A tyrosine sits on a loop of the S-adenosylmethionine decarboxylase proenzyme from Rhodothalassium salexigens, offering a binder both a ring to lean on and a hydroxyl to hydrogen-bond with. It belongs to the site addressed here by a 123-residue nanobody.

The target sequence: MRYSKTEQLAVAGDTVTVLDAKTTASPEPVDPNAPRLDATSPGGDFIVEGGLAYAGHHLIADFFGAEKLNDIDAIEAAMRDAAEAAGATLLGVKLHHFSPYEGVTGIALLAESHISIHTWPERGFAALDVFMCGGTEPMRAIEVLRERLKPAHVTLAEHKRGVTT

The starting nanobody: QVQLVETGGGLVQAGGSLRLSCVASGGISSDYIIGWFRQAPGKERDFVAGIALFNGTTYYQDSVKGRFTISRDNAKNTVYLQMNSLKPEDTAVYYCKADLRRGFSRKAVEEVWGRGTLVTVSS

Residues are numbered sequentially along each chain, with no antibody numbering scheme. Every structure and every effect on binding below was computed, not measured.

In the starting model, that tyrosine, the target's Y101, met the nanobody's I33, F47, Y59 and D99. A second target loop, P121 to R123, lay against the binding loops CDR1 and CDR2, while CDR3 reached the target's aromatic F98, W120 and F125. Each candidate was made from the best design so far, called the reference, and compared with it.

The predicted outcome of R106Y for engagement of the target was essentially no change. In CDR3, arginine had rested on target F98 and W120 and hydrogen-bonded to the backbone of E102 and T119. Tyrosine kept most of this, added contact with target G103 and bonded to V104 in place of E102. Elsewhere, the binder gained some contacts but lost the salt bridge from its R101 to target E102. The trades seemed to cancel, and R106 stayed.

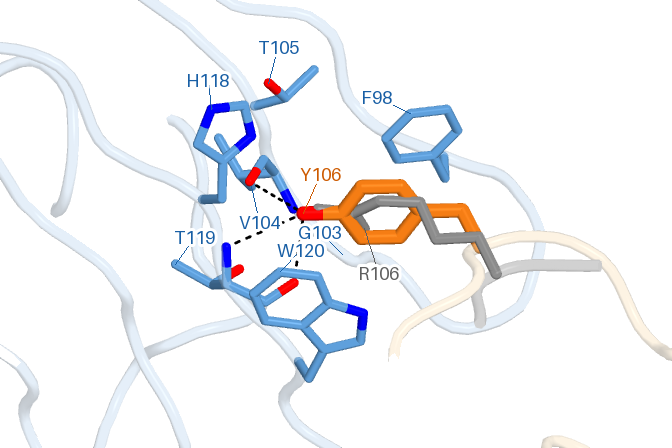
R106Y, with the old side chain in gray, the new one in orange, and target residues including F98, T119 and W120 in blue. These views use one predicted model apiece and draw its polar contacts as dashes; only those that persist from model to model count as bonds in the text.

Against the reference, the computed binding outcome for Y59F was a gain. This CDR2 ring still lay against target N70, Y101 and P121, but its hydrogen bonds to the backbone of P121 and E122 were gone. A hydroxyl must shed water to enter an interface, and perhaps those bonds had not repaid the cost. F59 was carried forward.

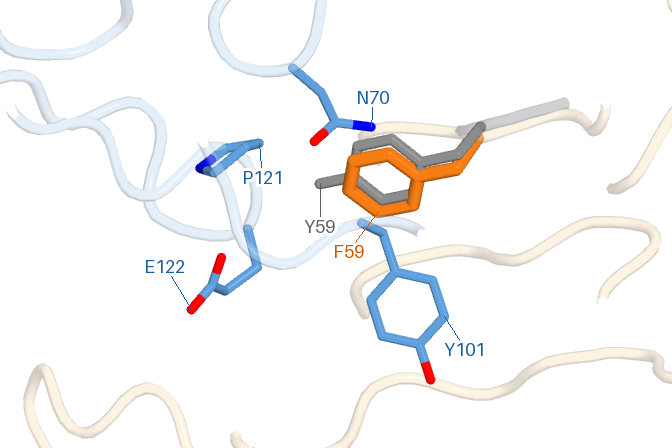
Y59F beside target N70, Y101, P121 and E122.

Modeling suggested that, with I33N/F54K, the binder lost much of its affinity. I33 in CDR1 had touched target Y101 and E122, and F54 in CDR2 had lain against target R123. The mutant could not be placed reliably, leaving no new contacts to read. Losing hydrophobic surface or putting lysine near arginine could each have hurt, and the pair was dropped.

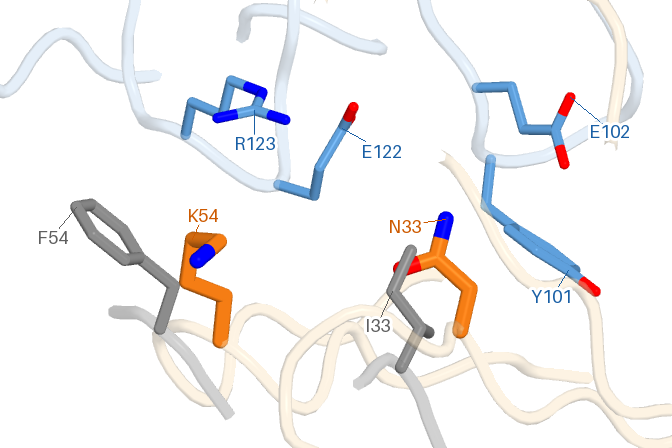
I33N/F54K with target Y101, E102, E122 and R123.

F59L sharply weakened predicted affinity and was also discarded. Phenylalanine had fitted among target N70, Y101 and P121, whereas leucine yielded no trustworthy arrangement of the complex. Both are hydrophobic, which suggested that this spot needed the size or flat face of a ring.

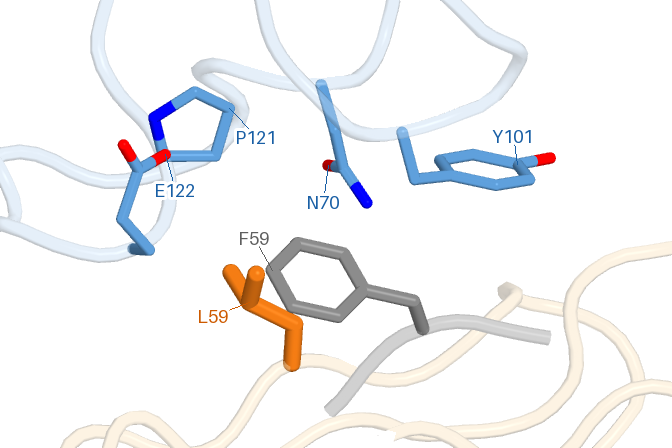
F59L with target N70, Y101, P121 and E122.

Per the model, T57M/F104L probably enhanced recognition of the target. In CDR2, threonine had only grazed target P121, while the longer methionine settled against both P121 and N70. In CDR3, leucine gave up target R123 but kept W120, F125 and the backbone hydrogen bond to W120. The binder's F59 also exchanged target N70 for E102 and E122. Fuller packing by methionine was a plausible cause, though neither mutation was tested alone. Both entered the reference.

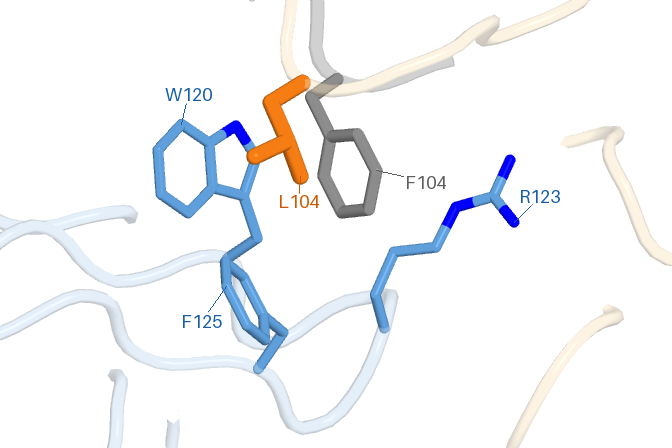
F104L beside target W120, R123 and F125.

The modeled outcome of D99E was an improvement. Aspartate at this CDR3 position already hydrogen-bonded to target Y101. Glutamate, one methylene longer, kept the bond and also packed against the tyrosine, while the binder's R101 gained a salt bridge to target E122. With the charge unchanged, extra reach was the likely benefit. E99 was kept.

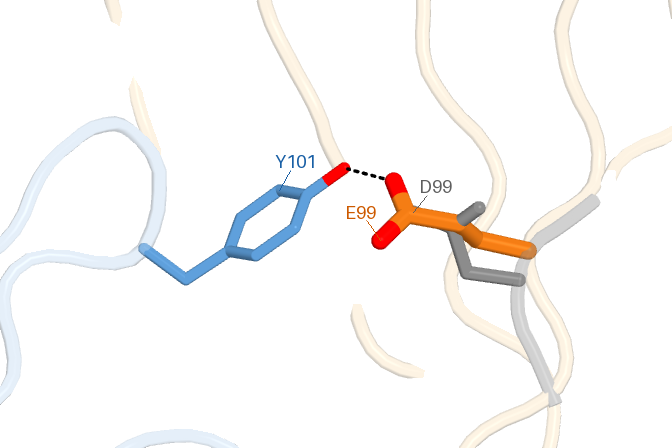
D99E beside target Y101.

For F54Y, the predicted binding outcome was a wash. Either ring lay against target R123, as aromatic rings often do with arginine, and the added hydroxyl found no new partner. The reference kept F54.

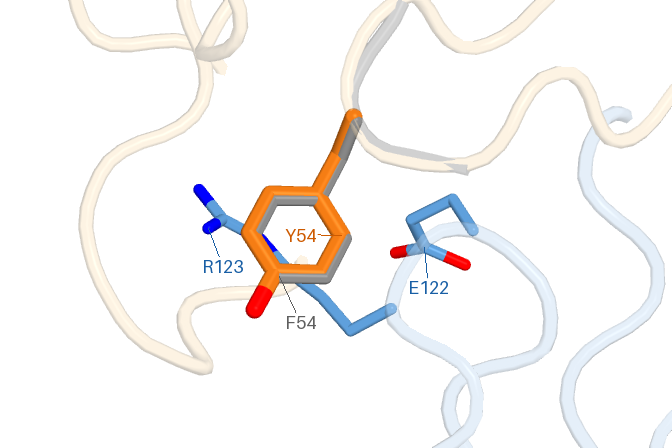
F54Y beside target E122 and R123.

Modeling suggested that F59K cost the binder a great deal of affinity. Lysine formed a salt bridge with target E102 and still touched Y101, but it let go of P121 and E122. The binder's framework residue F47 also came away from target P100 and Y101, and its E99 lost the hydrogen bond to Y101. A new charge pair apparently could not pay for that disruption, so F59 stayed.

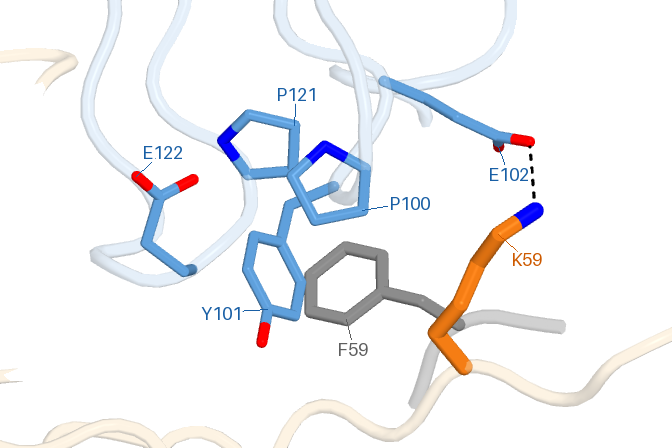
F59K among target P100, Y101, E102, P121 and E122.

I33V/F59Y greatly weakened computed affinity and was set aside. The smaller valine still reached target Y101 and E122, and tyrosine recovered its bonds to the backbone of target P121 and E122. However, the binder's M57 lost its hold on target N70 and P121. The returning hydroxyl may have displaced the methionine, although the trimmed side chain at 33 could have shared the blame.

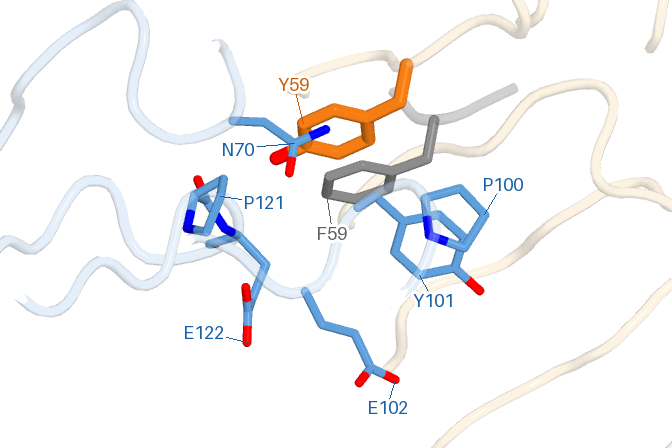
F59Y among target N70, Y101, P121, E122 and their neighbors.

Per the model, N55Y probably impaired recognition severely. This CDR2 asparagine had hydrogen-bonded to the backbone of target P121 and E122. Tyrosine lost those bonds and lay against target R123 and G124 instead, while the binder's M57, F59 and R101 each gave up an interaction. A compact amide seemed to fit the edge of this loop in a way that a bulky ring could not. N55 was retained.

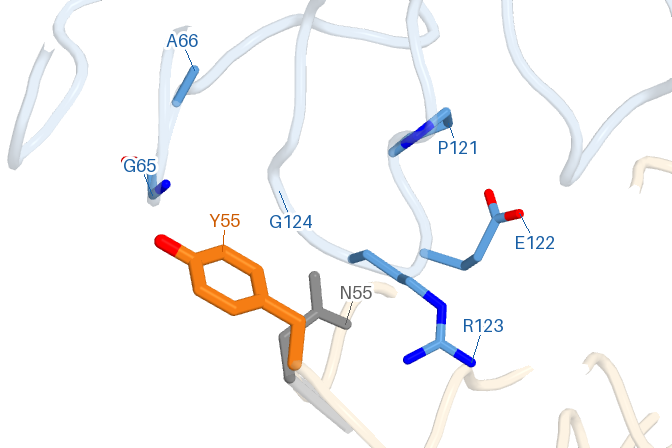
N55Y near target residues including P121, E122, R123 and G124.

The predicted outcome of F59R/R101L was a loss, leaving the reference unchanged. Arginine at 59 bonded to the backbone of target P100 but left P121 and E122, and the binder's F47 again lost target P100 and Y101. In CDR3, leucine at 101 traded the salt bridge with target E122 for packing against Y101 and E122. The resemblance to F59K suggested that a long, positive side chain suited position 59 poorly, though this pair could not isolate the effect.

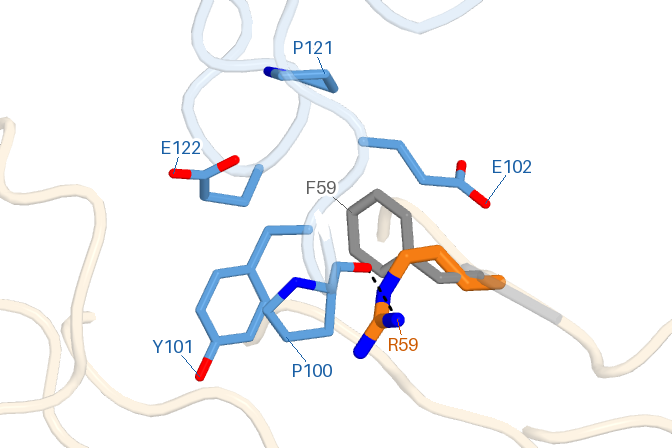
F59R among target P100, Y101, E102, P121 and E122.

Compared with the reference, F54I/F59Y came out as a large computed loss and was not kept. Isoleucine still touched target R123. Tyrosine bonded to the backbone of target E122 but lost P121, and the salt bridge from binder R101 to target E122 disappeared. Either the missing ring at 54 or the extra hydroxyl at 59 could have contributed.

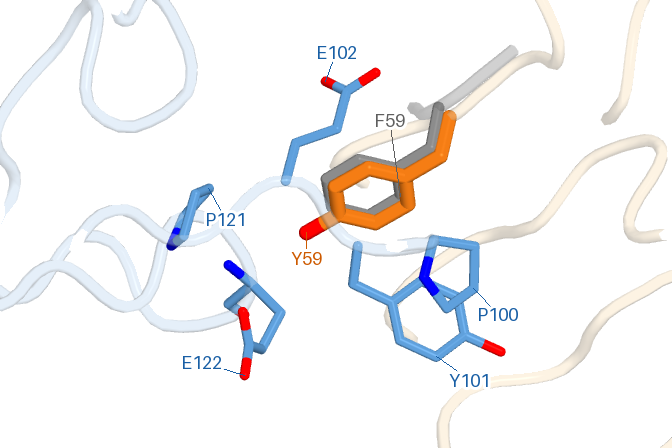
F59Y with target P100, Y101, E102, P121 and E122.

Modeling suggested that the binder lost affinity upon D31L. The CDR1 aspartate had formed a salt bridge with target R123, whereas leucine found no lasting partner. The binder's Y32 picked up contacts with target E122 and R123, but its R101 lost a backbone hydrogen bond to R123. The charge pair appeared to be worth more than its replacements, and D31 stayed.

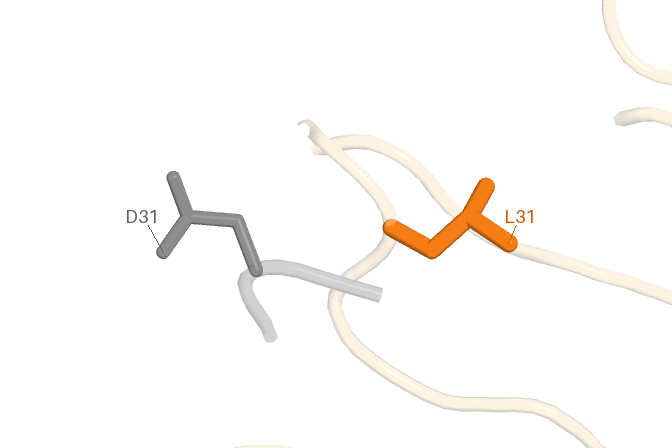
D31L, with the old binder laid onto the new pose and no target residue close enough to draw.

F54W/R101W weakened predicted affinity and was dropped. Tryptophan at 54 lay against target R123, as phenylalanine had. At 101 it kept the backbone bond to R123 and exchanged the salt bridge with target E122 for contact with Y101. The larger rings may have fitted awkwardly, but the contacts alone did not explain the loss.

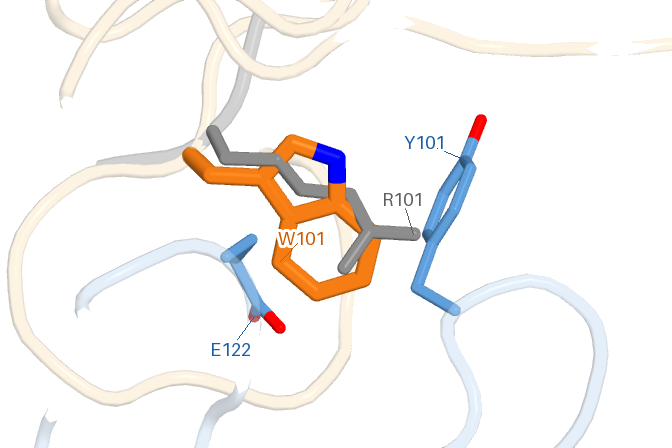
R101W beside target Y101 and E122.

Per the model, R101F/G103F probably enhanced recognition, and it became the reference. Phenylalanine at 101 made the same trade as tryptophan, losing the bridge to target E122 and gaining Y101. Farther along CDR3, glycine at 103 had scarcely reached target R123, while the new ring rested against both R123 and F125. That added surface was an appealing explanation, but the credit belonged to the pair.

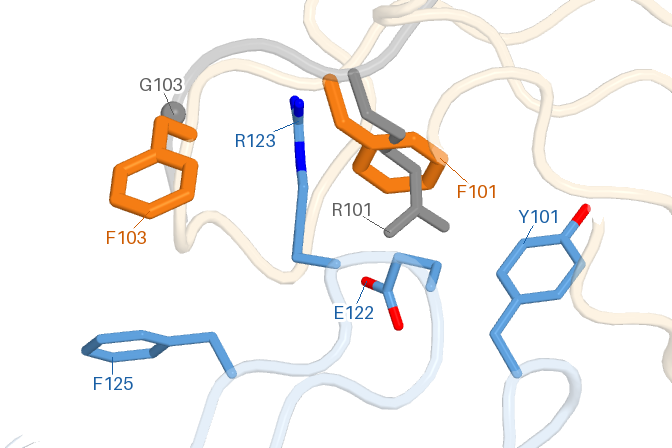
R101F/G103F among target Y101, E122, R123 and F125.

The computed outcome of S30Q was no real change. Serine at this CDR1 position had only brushed target R123, and glutamine made no consistent contact. The position seemed to lie outside the working interface, and S30 remained.

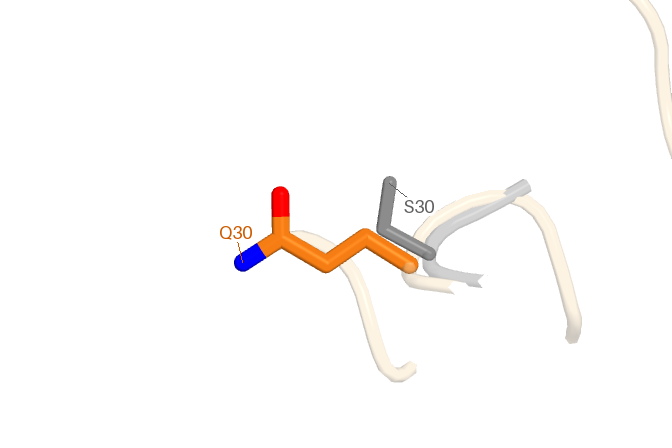
S30Q, with no target residue near enough to be shown.

The predicted binding outcome for F59Y/L104F, which restored both starting residues, was a loss against the reference. Tyrosine bonded to the backbone of target E122 but no longer packed against P121 or E122. Phenylalanine at 104 touched target W120 and F125, just as leucine had. The result fitted the earlier preference for a bare ring at 59 without excluding a cost at 104, and neither reversion was adopted.

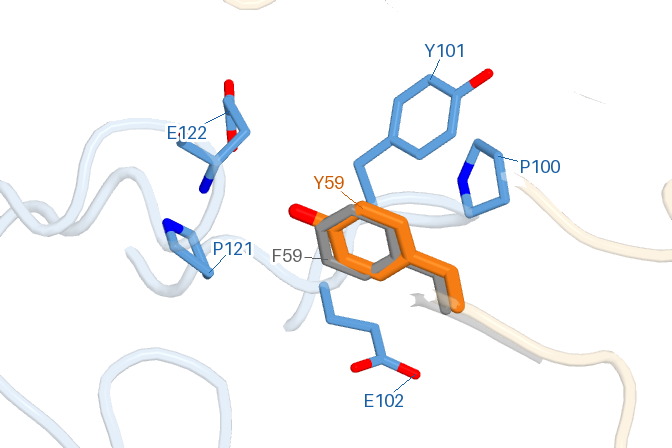
F59Y beside target P100, Y101, E102, P121 and E122.

Modeling suggested a steep fall in affinity with E99V/L104Y, which was rejected. Valine, short and nonpolar, lost the hydrogen bond to target Y101 and hardly reached it at all. Tyrosine at 104 kept target W120 and F125, while the binder's F101 lost its backbone bond to target R123. The looser grip on target Y101 was the more visible suspect, though the mutations were not separated.

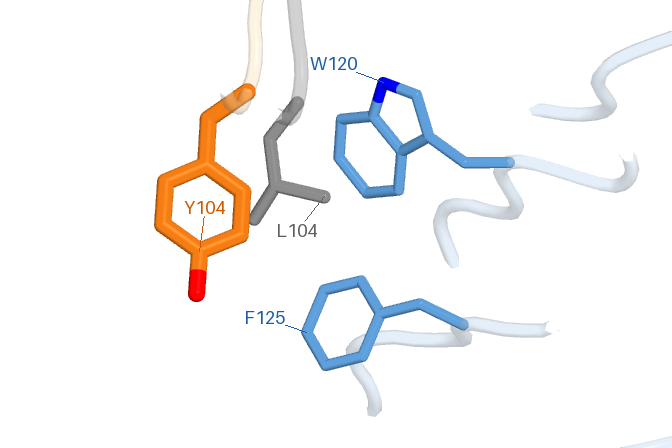
L104Y beside target W120 and F125.

The best design overall therefore carried T57M/Y59F/D99E/R101F/G103F/F104L. It was predicted to engage the target far better than the starting nanobody, with a confidently modeled interface.

Its sequence: QVQLVETGGGLVQAGGSLRLSCVASGGISSDYIIGWFRQAPGKERDFVAGIALFNGMTFYQDSVKGRFTISRDNAKNTVYLQMNSLKPEDTAVYYCKAELFRFLSRKAVEEVWGRGTLVTVSS

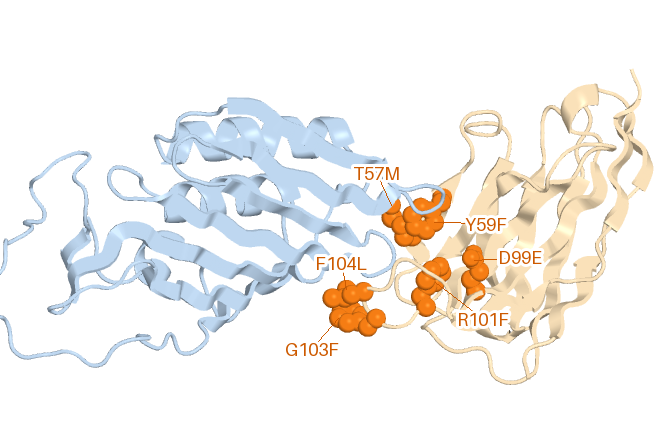
The whole final complex, with the target in pale blue, the binder in pale orange, and side chains that differ from the start as orange spheres.

For this target, the predictions favored a binder that surrounded Y101 and held the loop from P121 to R123. On the binder, phenylalanine at 59 spanned both features, supported by hydrophobic I33, F47 and M57. Polar residues were favored where they had a specific partner: glutamate at 99 for target Y101, asparagine at 55 for the backbone of target P121 and E122, and aspartate at 31 for target R123.

The best design also placed F101 against target Y101 and covered target F125 and W120 with F103 and L104, though these residues, like M57, were favored only as members of pairs. There was some latitude at binder position 54, where phenylalanine or tyrosine served against target R123, and at 106, where arginine or tyrosine served against target F98 and W120.

The predictions argued against leucine, a positive charge or an added hydroxyl at 59, a bulky ring at 55, and hydrophobic replacements for the acid at 31 and probably the one at 99. They also cautioned against accepting a new hydrogen bond or salt bridge at the expense of the packing around it.